# Fitting an antibody to an ArsR/SmtB metalloregulator

This site asks a binder to cover hydrophobic helix surfaces while satisfying nearby carboxylates and a loop's exposed backbone. The target is an ArsR/SmtB family transcription factor from Nicoliella spurrieriana. All structures and outcomes here are computational predictions, not assay results.

Target: MLSNINRLKILYLLDGQALSVNQIAEAIQLEQSAVSHQLKILRDFQLVNVNQVGKNKEYQVDDPHIFDIINEAVEHSDHVMRGVEHGK

Starting Fv: VH: EVQLVESGGGLVQPGGSLRLSCAASGFTFGSNYAHWVRQAPGKGLEWVASILMLFQITSYADSVKGRFTISADTSKNTAYLQMNSLRAEDTAVYYCARNKRPDGNTPGLAYWGQGTLVTVSS VL: DIQMTQSPSSLSASVGDRVTITCRASQSISDNLAWYQQKPGKAPKLLIYSADSLESGVPSRFSGSRSGTDFTLTISSLQPEDFATYYCQQGSPLSMTFGQGTKVEIK

Co-folded model of the target and the binder:
């Protein structure tokens, strides 16, 4: 799940906000069909939910605590890379 | 101790350009985001731009879209704001700011620089 | 964009008074709201994040609350060092809106 770079980008983009497929696609420079595909995967894993807002569907993170897990993984990877360089 | 230091402000004519830098030190960040917030003399705070540094995903206020570009060098823990086609209404103190950590709630901007003055005047 | 309506624009109060500042969001923003204090010539200082969570090192006389789209910053007993301008801020890390500010003057 988290190994896909585009899914990670979408999750971070939805951090604290709800966006439509078009807004996400524009922000990360992907085709809307590719974004929709990634959003379906994220929704199937219950990481995002969707609401109808007028004519548009808006996606948001379902449980924001997922960022505590993701951020720890990202910070650990960054810290290890920097720590190895400094520790040598 | 986290410190943010802005640089690059100054006086510029309308239509000109400036590049601001924000160097972070004392880094033990839980956040991949950097922000620019400005304050015109005697006015309130206005968000300008944000970047998710790891992926270089950017966002801008409508007032600066197409003219300003935020960027970051994660290896230097430094964010930049390239300001082109400057206008008089861009005159402000420009602050850089960082979250303590990203999460699904507004994490708040826990770390701020002291600001750098940009003056756009004929 | 989400509009933040902050009130009042200014107020005067005596040391020891309870002070209340409000922000209303134009649509639901959940708990995605922070409060800042800014003194003249200084950068803003984070007071409250996630609507009601007190930032480390901030005196307990400051508190935040939410009722629907209405958010409140309360100073339970105003101190002389609380003379400042206060801002609310809504948004995600990639999109933010600040209220217009409230200047608090000590009589």
């Amino acid at each position: 799940m988290l190994s896909n770079i585009n899914r990670l980008k979408i999750l971070y983009l939805l951090d604290g906000q709800a966006l439509s497929v078009n807004q996400i696609a524009e922000a990360i420079q992907l085709e809307q069909s590719a974004v929709s595909h990634q959003l379906k995967i994220l929704r199937d894993f219950q990481l995002v939910n969707v609401n109808q807002v007028g004519k548009n569907k808006e996606y948001q993170v379902d449980d924001p605590h997922i960022f505590d897990i993701i951020n720890e993984a990202v910070e650990h990877s960054d810290h290890v890379m920097r720590g190895v360089e400094h520790g040598k | 101790e986290v410190q943010l230091v802005e640089s690059g402000g100054g006086l510029v004519q309308p239509g000109g350009s400036l590049r601001l830098s924000c160097a972070a030190s004392g880094f033990t960040f839980g956040s991949n985001y950097a922000h620019w917030v400005r304050q015109a003399p005697g006015k309130g705070l206005e968000w300008v731009a944000s970047i998710l540094m790891l992926f270089q995903i950017t966002s801008y206020a409508d007032s600066v879209k197409g003219r300003f570009t935020i960027s970051a060098d994660t290896s230097k823990n430094t964010a930049y704001l390239q300001m082109n086609s400057l206008r008089a209404e861009d005159t402000a103190v420009y602050y850089c700011a960082r979250n303590k950590r990203p999460d699904g709630n507004t994490p708040g901007l826990a770390y701020w620089g002291q600001g750098t003055l940009v003056t756009v005047s004929s | 964009d989400i509009q933040m309506t902050q009130s009042p624009s200014s107020l005067s109060a005596s040391v020891g008074d309870r002070v209340t500042i409000t922000c209303r969001a134009s649509q639901s923003i959940s708990d995605n709201l922070a409060w800042y204090q800014q003194k003249p010539g200084k950068a803003p200082k984070l007071l409250i994040y996630s609507a009601d969570s007190l930032e480390s090192g901030v005196p307990s006389r400051f508190s935040g609350s939410r009722s629907g789209t209405d958010f409140t910053l309360t100073i339970s007993s105003l101190q002389p060092e609380d003379f400042a301008t206060y801002y609310c801020q809504q948004g995600s890390p990639l999109s933010m809106t600040f209220g217009q500010g409230t200047k608090v003057e000590i009589k």

Numbering is sequential along each chain. Binder residues carry HC (heavy chain) or LC (light chain); unlabelled ones are the target's.

Initially, HC Phe55 lies against Ile5, Leu8, Lys9 and Tyr12, HC Pro102 meets Asn71, and both chains hydrogen-bond to the Asp15–Gln17 loop.

## Mutant 1

Changing HC leucine 52 to arginine, HC phenylalanine 55 to glutamate, HC aspartate 103 to tyrosine and LC proline 93 to asparagine ranks far lower than the start. No reliable pose emerges, but charging two hydrophobic neighbours of Tyr12 is plausibly costly.

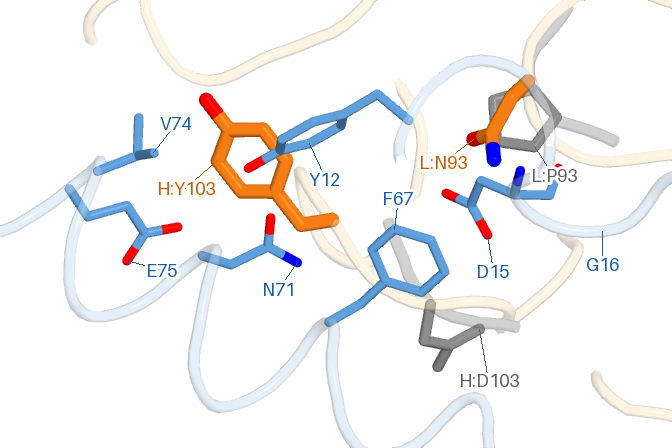
HC aspartate 103 to tyrosine and LC proline 93 to asparagine, overlaid on the starting pose near Tyr12 and Asp15 (old gray, new orange, target blue). In every panel, a dashed line is a polar contact in that particular model; only those that persist from model to model count as bonds in the text.

## Mutant 2

HC aspartate 103 to glycine, LC serine 30 to tyrosine, LC asparagine 32 to leucine and LC proline 93 to glycine give a large predicted gain, making this the current lead.

The pose shifts. LC Tyr30 covers Ala18, Asn51 and Gln60 and hydrogen-bonds to Glu58, where serine had no stable contact. LC Leu32 trades a bond to Gly16 for packing against Gly16 and Gln17. The HC Gly103 and LC Gly93 backbones bond to Asp15 and Gln17 respectively, perhaps because glycine permits a closer approach. The four contributions cannot be separated.

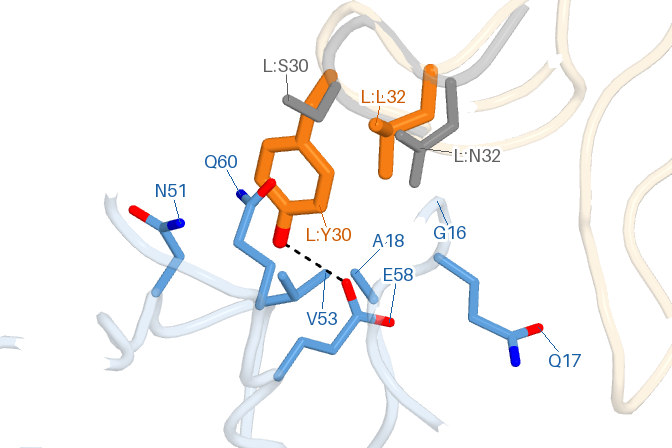
LC serine 30 to tyrosine and LC asparagine 32 to leucine, overlaid on the new pose near Gln17 and Glu58.

## Mutant 3

With HC isoleucine 57 to tyrosine, LC tyrosine 30 to threonine and LC leucine 94 to tyrosine, the design scores far below the current lead. LC Thr30 gives up Ala18 and Glu58, while LC Tyr94 loses Leu13, Ala27 and the Gln17 bond. HC Tyr57's new bond to Lys9 apparently cannot compensate.

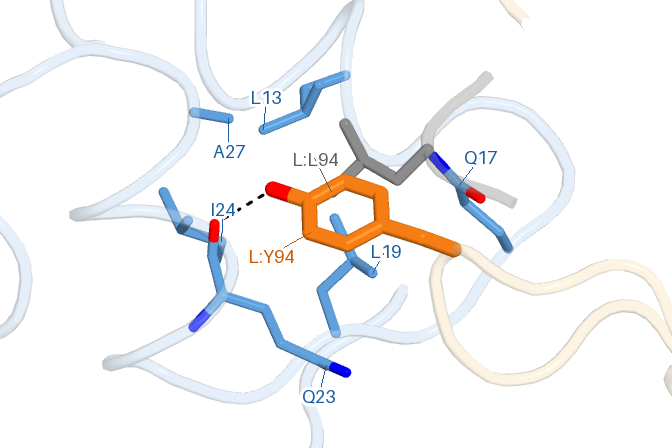
LC leucine 94 to tyrosine, beside Leu13 and Leu19.

## Mutant 4

HC leucine 54 to isoleucine, HC threonine 106 to isoleucine, HC proline 107 to histidine and LC leucine 32 to asparagine together rank lower. HC His107 and LC Asn32 both bond to the Gly16 backbone, but HC Ile54 leaves Tyr12 and only grazes Val74. Lost packing may outweigh the added bonds.

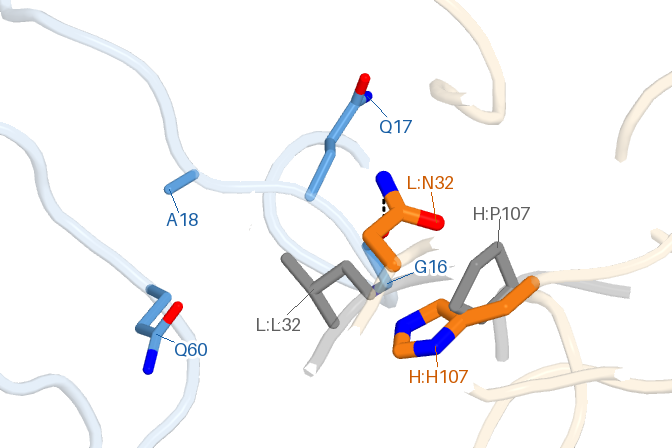
LC leucine 32 to asparagine and HC proline 107 to histidine, around Gly16.

## Mutant 5

A predicted loss follows HC proline 102 to methionine, LC serine 28 to asparagine and LC tyrosine 30 to arginine. Flexible HC Met102 keeps none of proline's contacts with Tyr12, Phe67 and Asn71. LC Arg30 bonds to Asn49 and Gln60 but abandons Ala18 and Glu58.

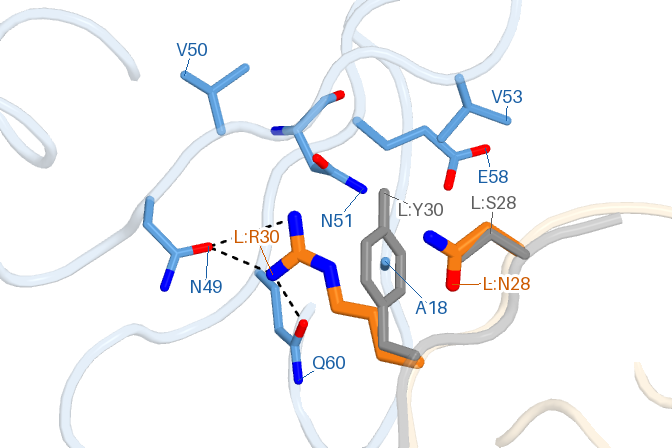
LC tyrosine 30 to arginine and LC serine 28 to asparagine, near Asn51 and Glu58.

## Mutant 6

Combining HC leucine 52 to phenylalanine, HC proline 102 to methionine, HC glycine 103 to leucine and LC glycine 93 to aspartate is computed to be strongly unfavorable. HC Phe52 retains Tyr12, but HC Met102 disengages and both glycines' backbone bonds disappear, suggesting little room for side chains there.

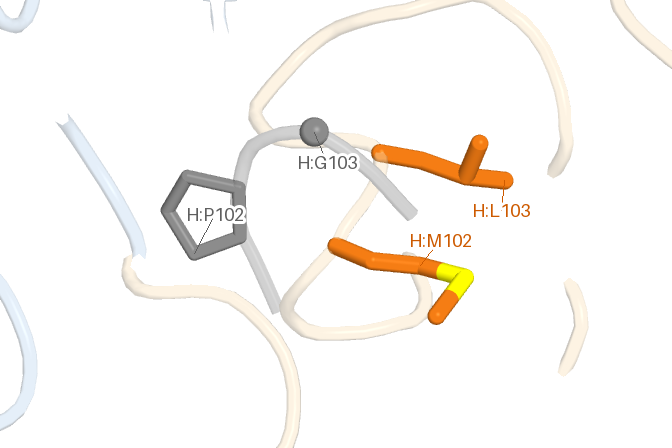
HC proline 102 to methionine and HC glycine 103 to leucine, overlaid on the new pose with no target residue nearby.

## Mutant 7

HC serine 31 to lysine, LC serine 28 to arginine and LC leucine 94 to valine rank far lower. The shorter LC Val94 misses Gln23 and Ala27, HC Lys31 exchanges Tyr12 for Val74, and HC Pro102 loses its packing. Neither new charge finds a salt bridge.

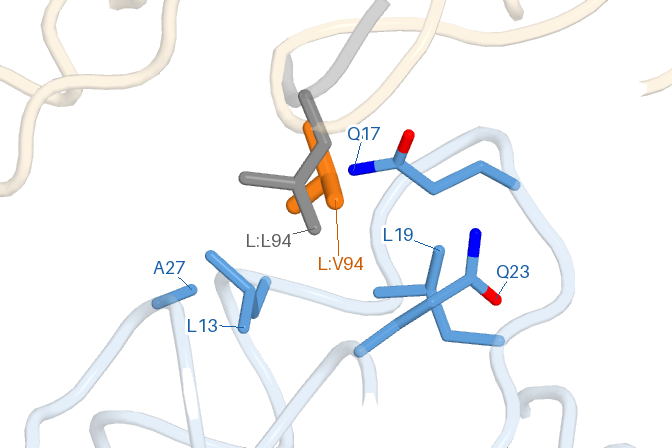
LC leucine 94 to valine, near Leu13 and Ala27.

## Mutant 8

Taking HC glycine 103 to aspartate, LC tyrosine 30 to phenylalanine and LC serine 92 to glycine is predicted to weaken binding. LC Phe30 preserves the ring packing but lacks the hydroxyl for Glu58. The other two replacements each forfeit a bond to Asp15.

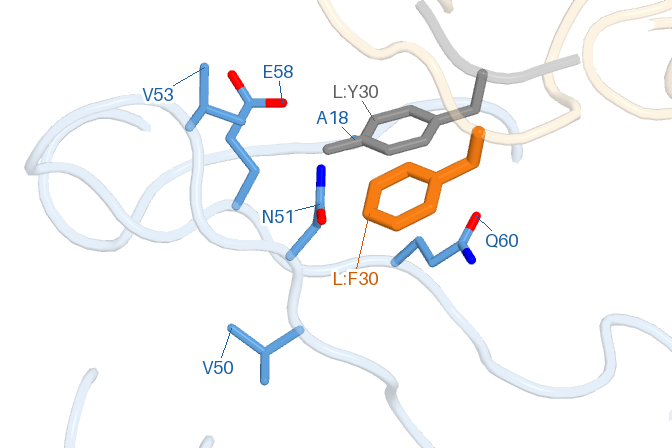
LC tyrosine 30 to phenylalanine, beside Asn51 and Glu58.

## Mutant 9

HC leucine 54 to aspartate, HC glycine 103 to asparagine and LC leucine 94 to isoleucine score below the current lead. Both HC positions lose contact. LC Ile94, like valine, misses Gln23 and Ala27, so leucine's shape seems to matter beyond its hydrophobicity.

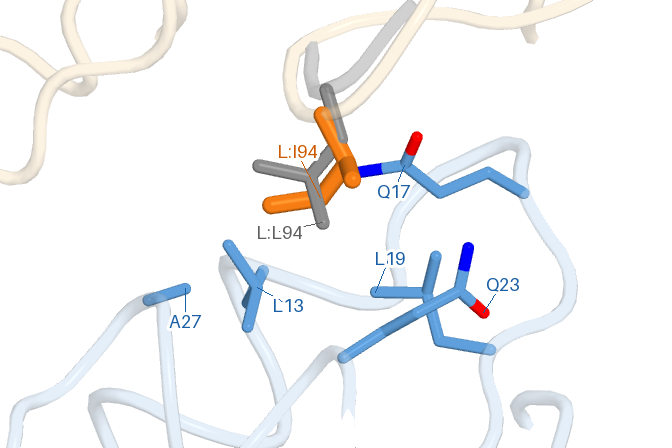
LC leucine 94 to isoleucine, near Leu19 and Gln23.

## Mutant 10

HC leucine 54 to tryptophan, HC phenylalanine 55 to glutamate and HC proline 102 to asparagine bring a predicted loss. HC Trp54 finds no stable partner, and charged HC Glu55 surrenders hydrophobic Ile5 and Leu8. HC Asn102 gains a bond to Asp15 but releases Asn71.

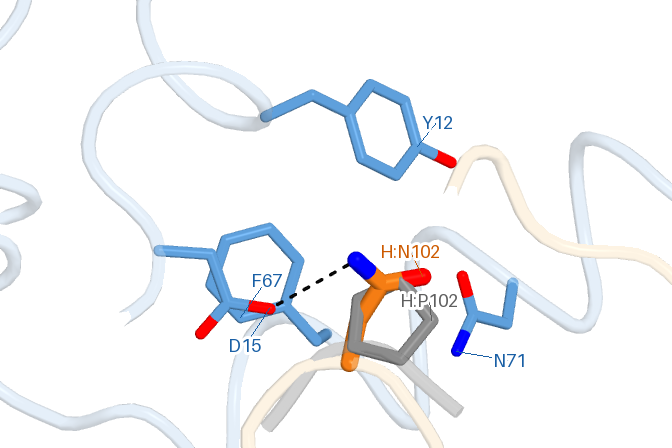
HC proline 102 to asparagine, near Asp15 and Asn71.

## Mutant 11

After HC leucine 52 to isoleucine, HC leucine 54 to methionine, HC glycine 103 to serine and LC serine 92 to aspartate, the design ranks far lower. Even small HC Ser103 loses the Asp15 bond. LC Asp92, lacking serine's donor hydroxyl, releases the Asp15 backbone, and HC Pro102 leaves Tyr12 and Asn71.

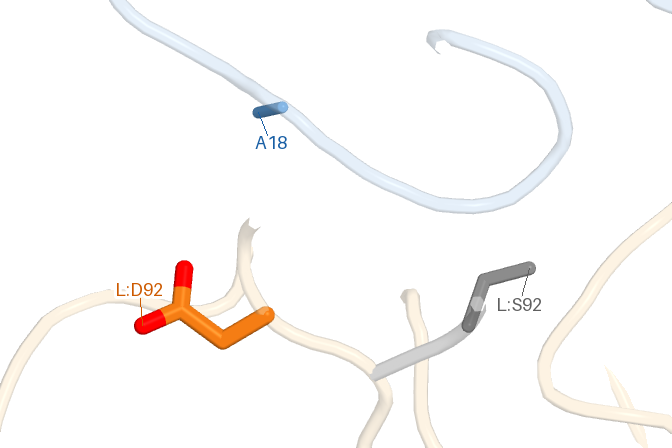
LC serine 92 to aspartate, overlaid on the new pose near Ala18.

## Mutant 12

A large predicted loss accompanies HC phenylalanine 55 to isoleucine, HC arginine 101 to tryptophan and LC serine 92 to valine. HC Ile55 reaches Val84 but keeps only Lys9 of the ring's partners. HC Trp101 rests against Tyr12 and Asn71, sacrificing arginine's salt bridge to Glu75.

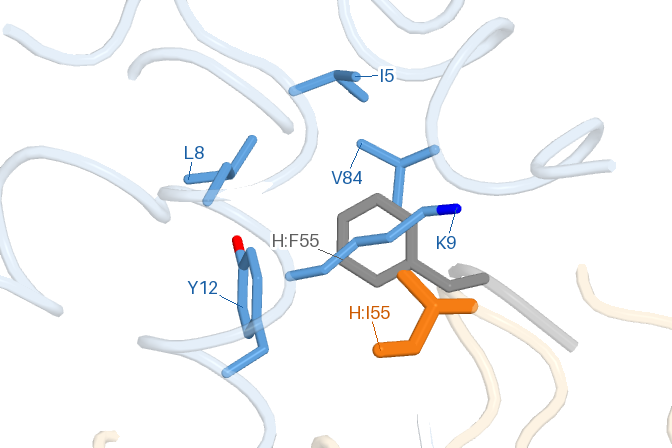
HC phenylalanine 55 to isoleucine, near Lys9, Tyr12 and Val84.

## Mutant 13

HC serine 31 to phenylalanine, HC proline 102 to threonine, LC glycine 93 to tyrosine and LC serine 95 to tyrosine are computed to be unfavorable. All three rings find packing, apparently too little to offset losses such as Phe67 at HC Thr102 and the Gln17 bond at LC Tyr93.

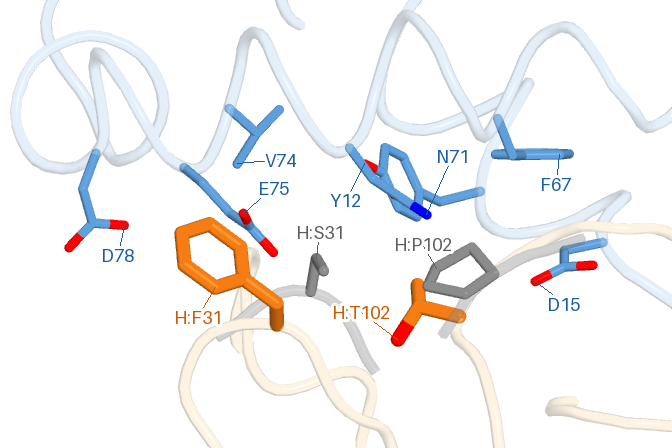
HC proline 102 to threonine and HC serine 31 to phenylalanine, near Tyr12 and Glu75.

## Mutant 14

Changing HC arginine 101 to asparagine, LC leucine 32 to threonine, LC glycine 93 to serine and LC leucine 94 to threonine scores far below the current lead. LC Ser93 and LC Thr94 still bond to Gln17, but most of the leucines' packing vanishes, along with the Glu75 salt bridge.

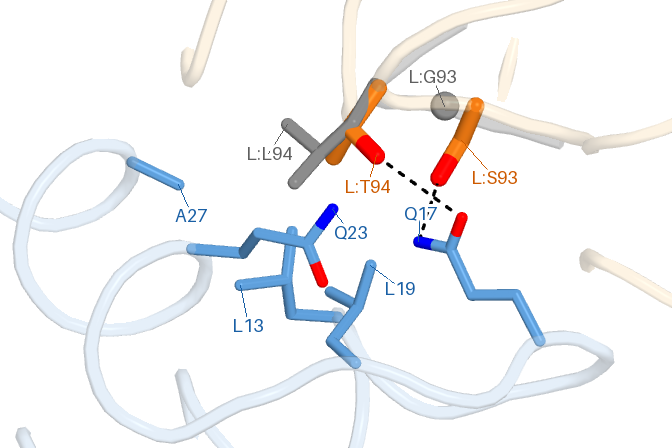
LC leucine 94 to threonine and LC glycine 93 to serine, beside Leu13 and Gln17.

## Mutant 15

HC leucine 52 to phenylalanine, HC arginine 101 to glutamine and LC leucine 32 to arginine are predicted to weaken binding greatly. Neutral HC Gln101 loses Glu75, while LC Arg32 pairs with Asp15. The antibody sits differently, which obscures the cause.

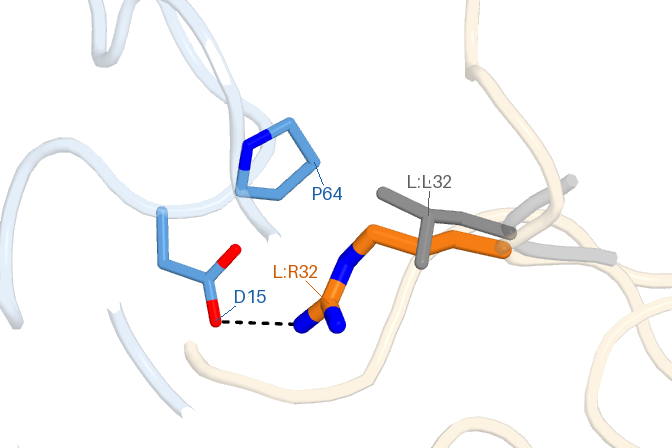
LC leucine 32 to arginine, overlaid on the new pose near Asp15 and Pro64.

## Mutant 16

HC tyrosine 33 to aspartate, HC arginine 101 to methionine and LC tyrosine 30 to aspartate rank far lower. The pose is too uncertain to interpret, though making the binder more negative near Asp15, Glu58 and Glu75 may cause repulsion.

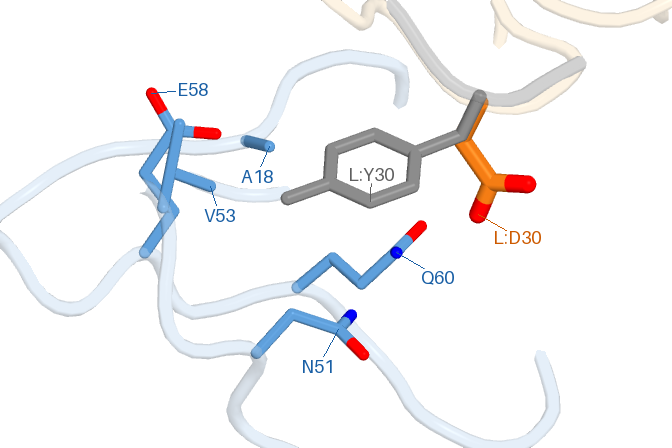
LC tyrosine 30 to aspartate, overlaid on the earlier pose near Asn51 and Glu58.

## Mutant 17

With HC glycine 30 to serine, HC tyrosine 33 to arginine and HC proline 107 to histidine, the design ranks higher and becomes the current lead.

Where tyrosine only brushed the surface, HC Arg33 hydrogen-bonds to the backbone of Tyr12, Leu13 and Asp15. Its guanidinium suits the exposed carbonyls at a helix end, a likely but unisolated source of the gain. HC Ser30 and HC His107 make only glancing contact, though HC Ser31 now bonds to Glu75.

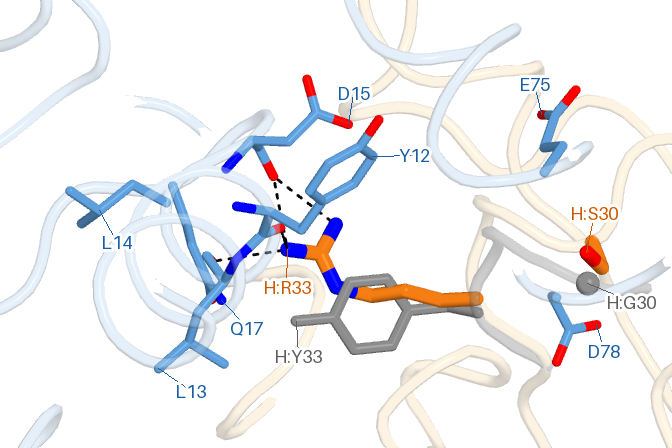
HC tyrosine 33 to arginine and HC glycine 30 to serine, near Tyr12, Asp15 and Glu75.

## What the predictions favor

Mutant 17, which retains the replacements of mutant 2, is the overall best. It scores far above the start, with a confidently modelled interface.

Final Fv: VH: EVQLVESGGGLVQPGGSLRLSCAASGFTFSSNRAHWVRQAPGKGLEWVASILMLFQITSYADSVKGRFTISADTSKNTAYLQMNSLRAEDTAVYYCARNKRPGGNTHGLAYWGQGTLVTVSS VL: DIQMTQSPSSLSASVGDRVTITCRASQSIYDLLAWYQQKPGKAPKLLIYSADSLESGVPSRFSGSRSGTDFTLTISSLQPEDFATYYCQQGSGLSMTFGQGTKVEIK

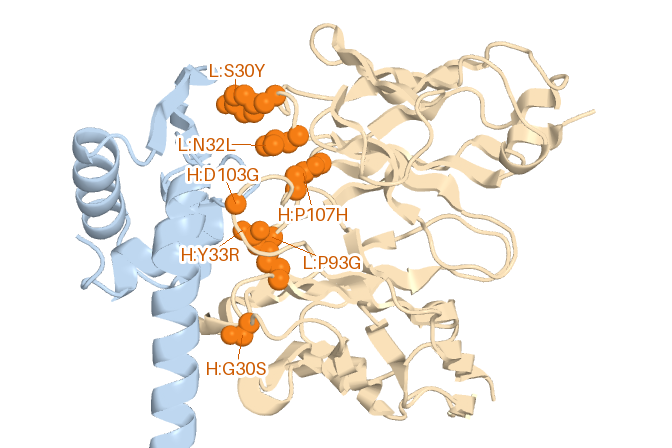
The final complex, with target pale blue, binder pale orange and changed side chains as orange spheres.

On the helices, the predictions favor fitted hydrophobic side chains: aromatic HC Phe55 across Ile5, Leu8, Lys9 and Tyr12, HC Leu54 on Val74, HC Pro102 on Tyr12 and Phe67, and LC Leu94 spanning Leu13 and Ala27. On the strands, LC Tyr30 supplies both a ring and a hydroxyl.

Along the loop, they favor backbone bonding by HC Gly103 and LC Gly93, with LC Leu32 packed alongside. Positive charge fits where it has specific partners: HC Arg33 at the helix end, and HC Arg101 with Glu72 and Glu75.

Since every mutant combines replacements, the cautions are inferences. Avoid adding carboxylates, enlarging those two glycines, neutralizing HC Arg101, or trading fitted packing for extra bulk or hydrogen bonds.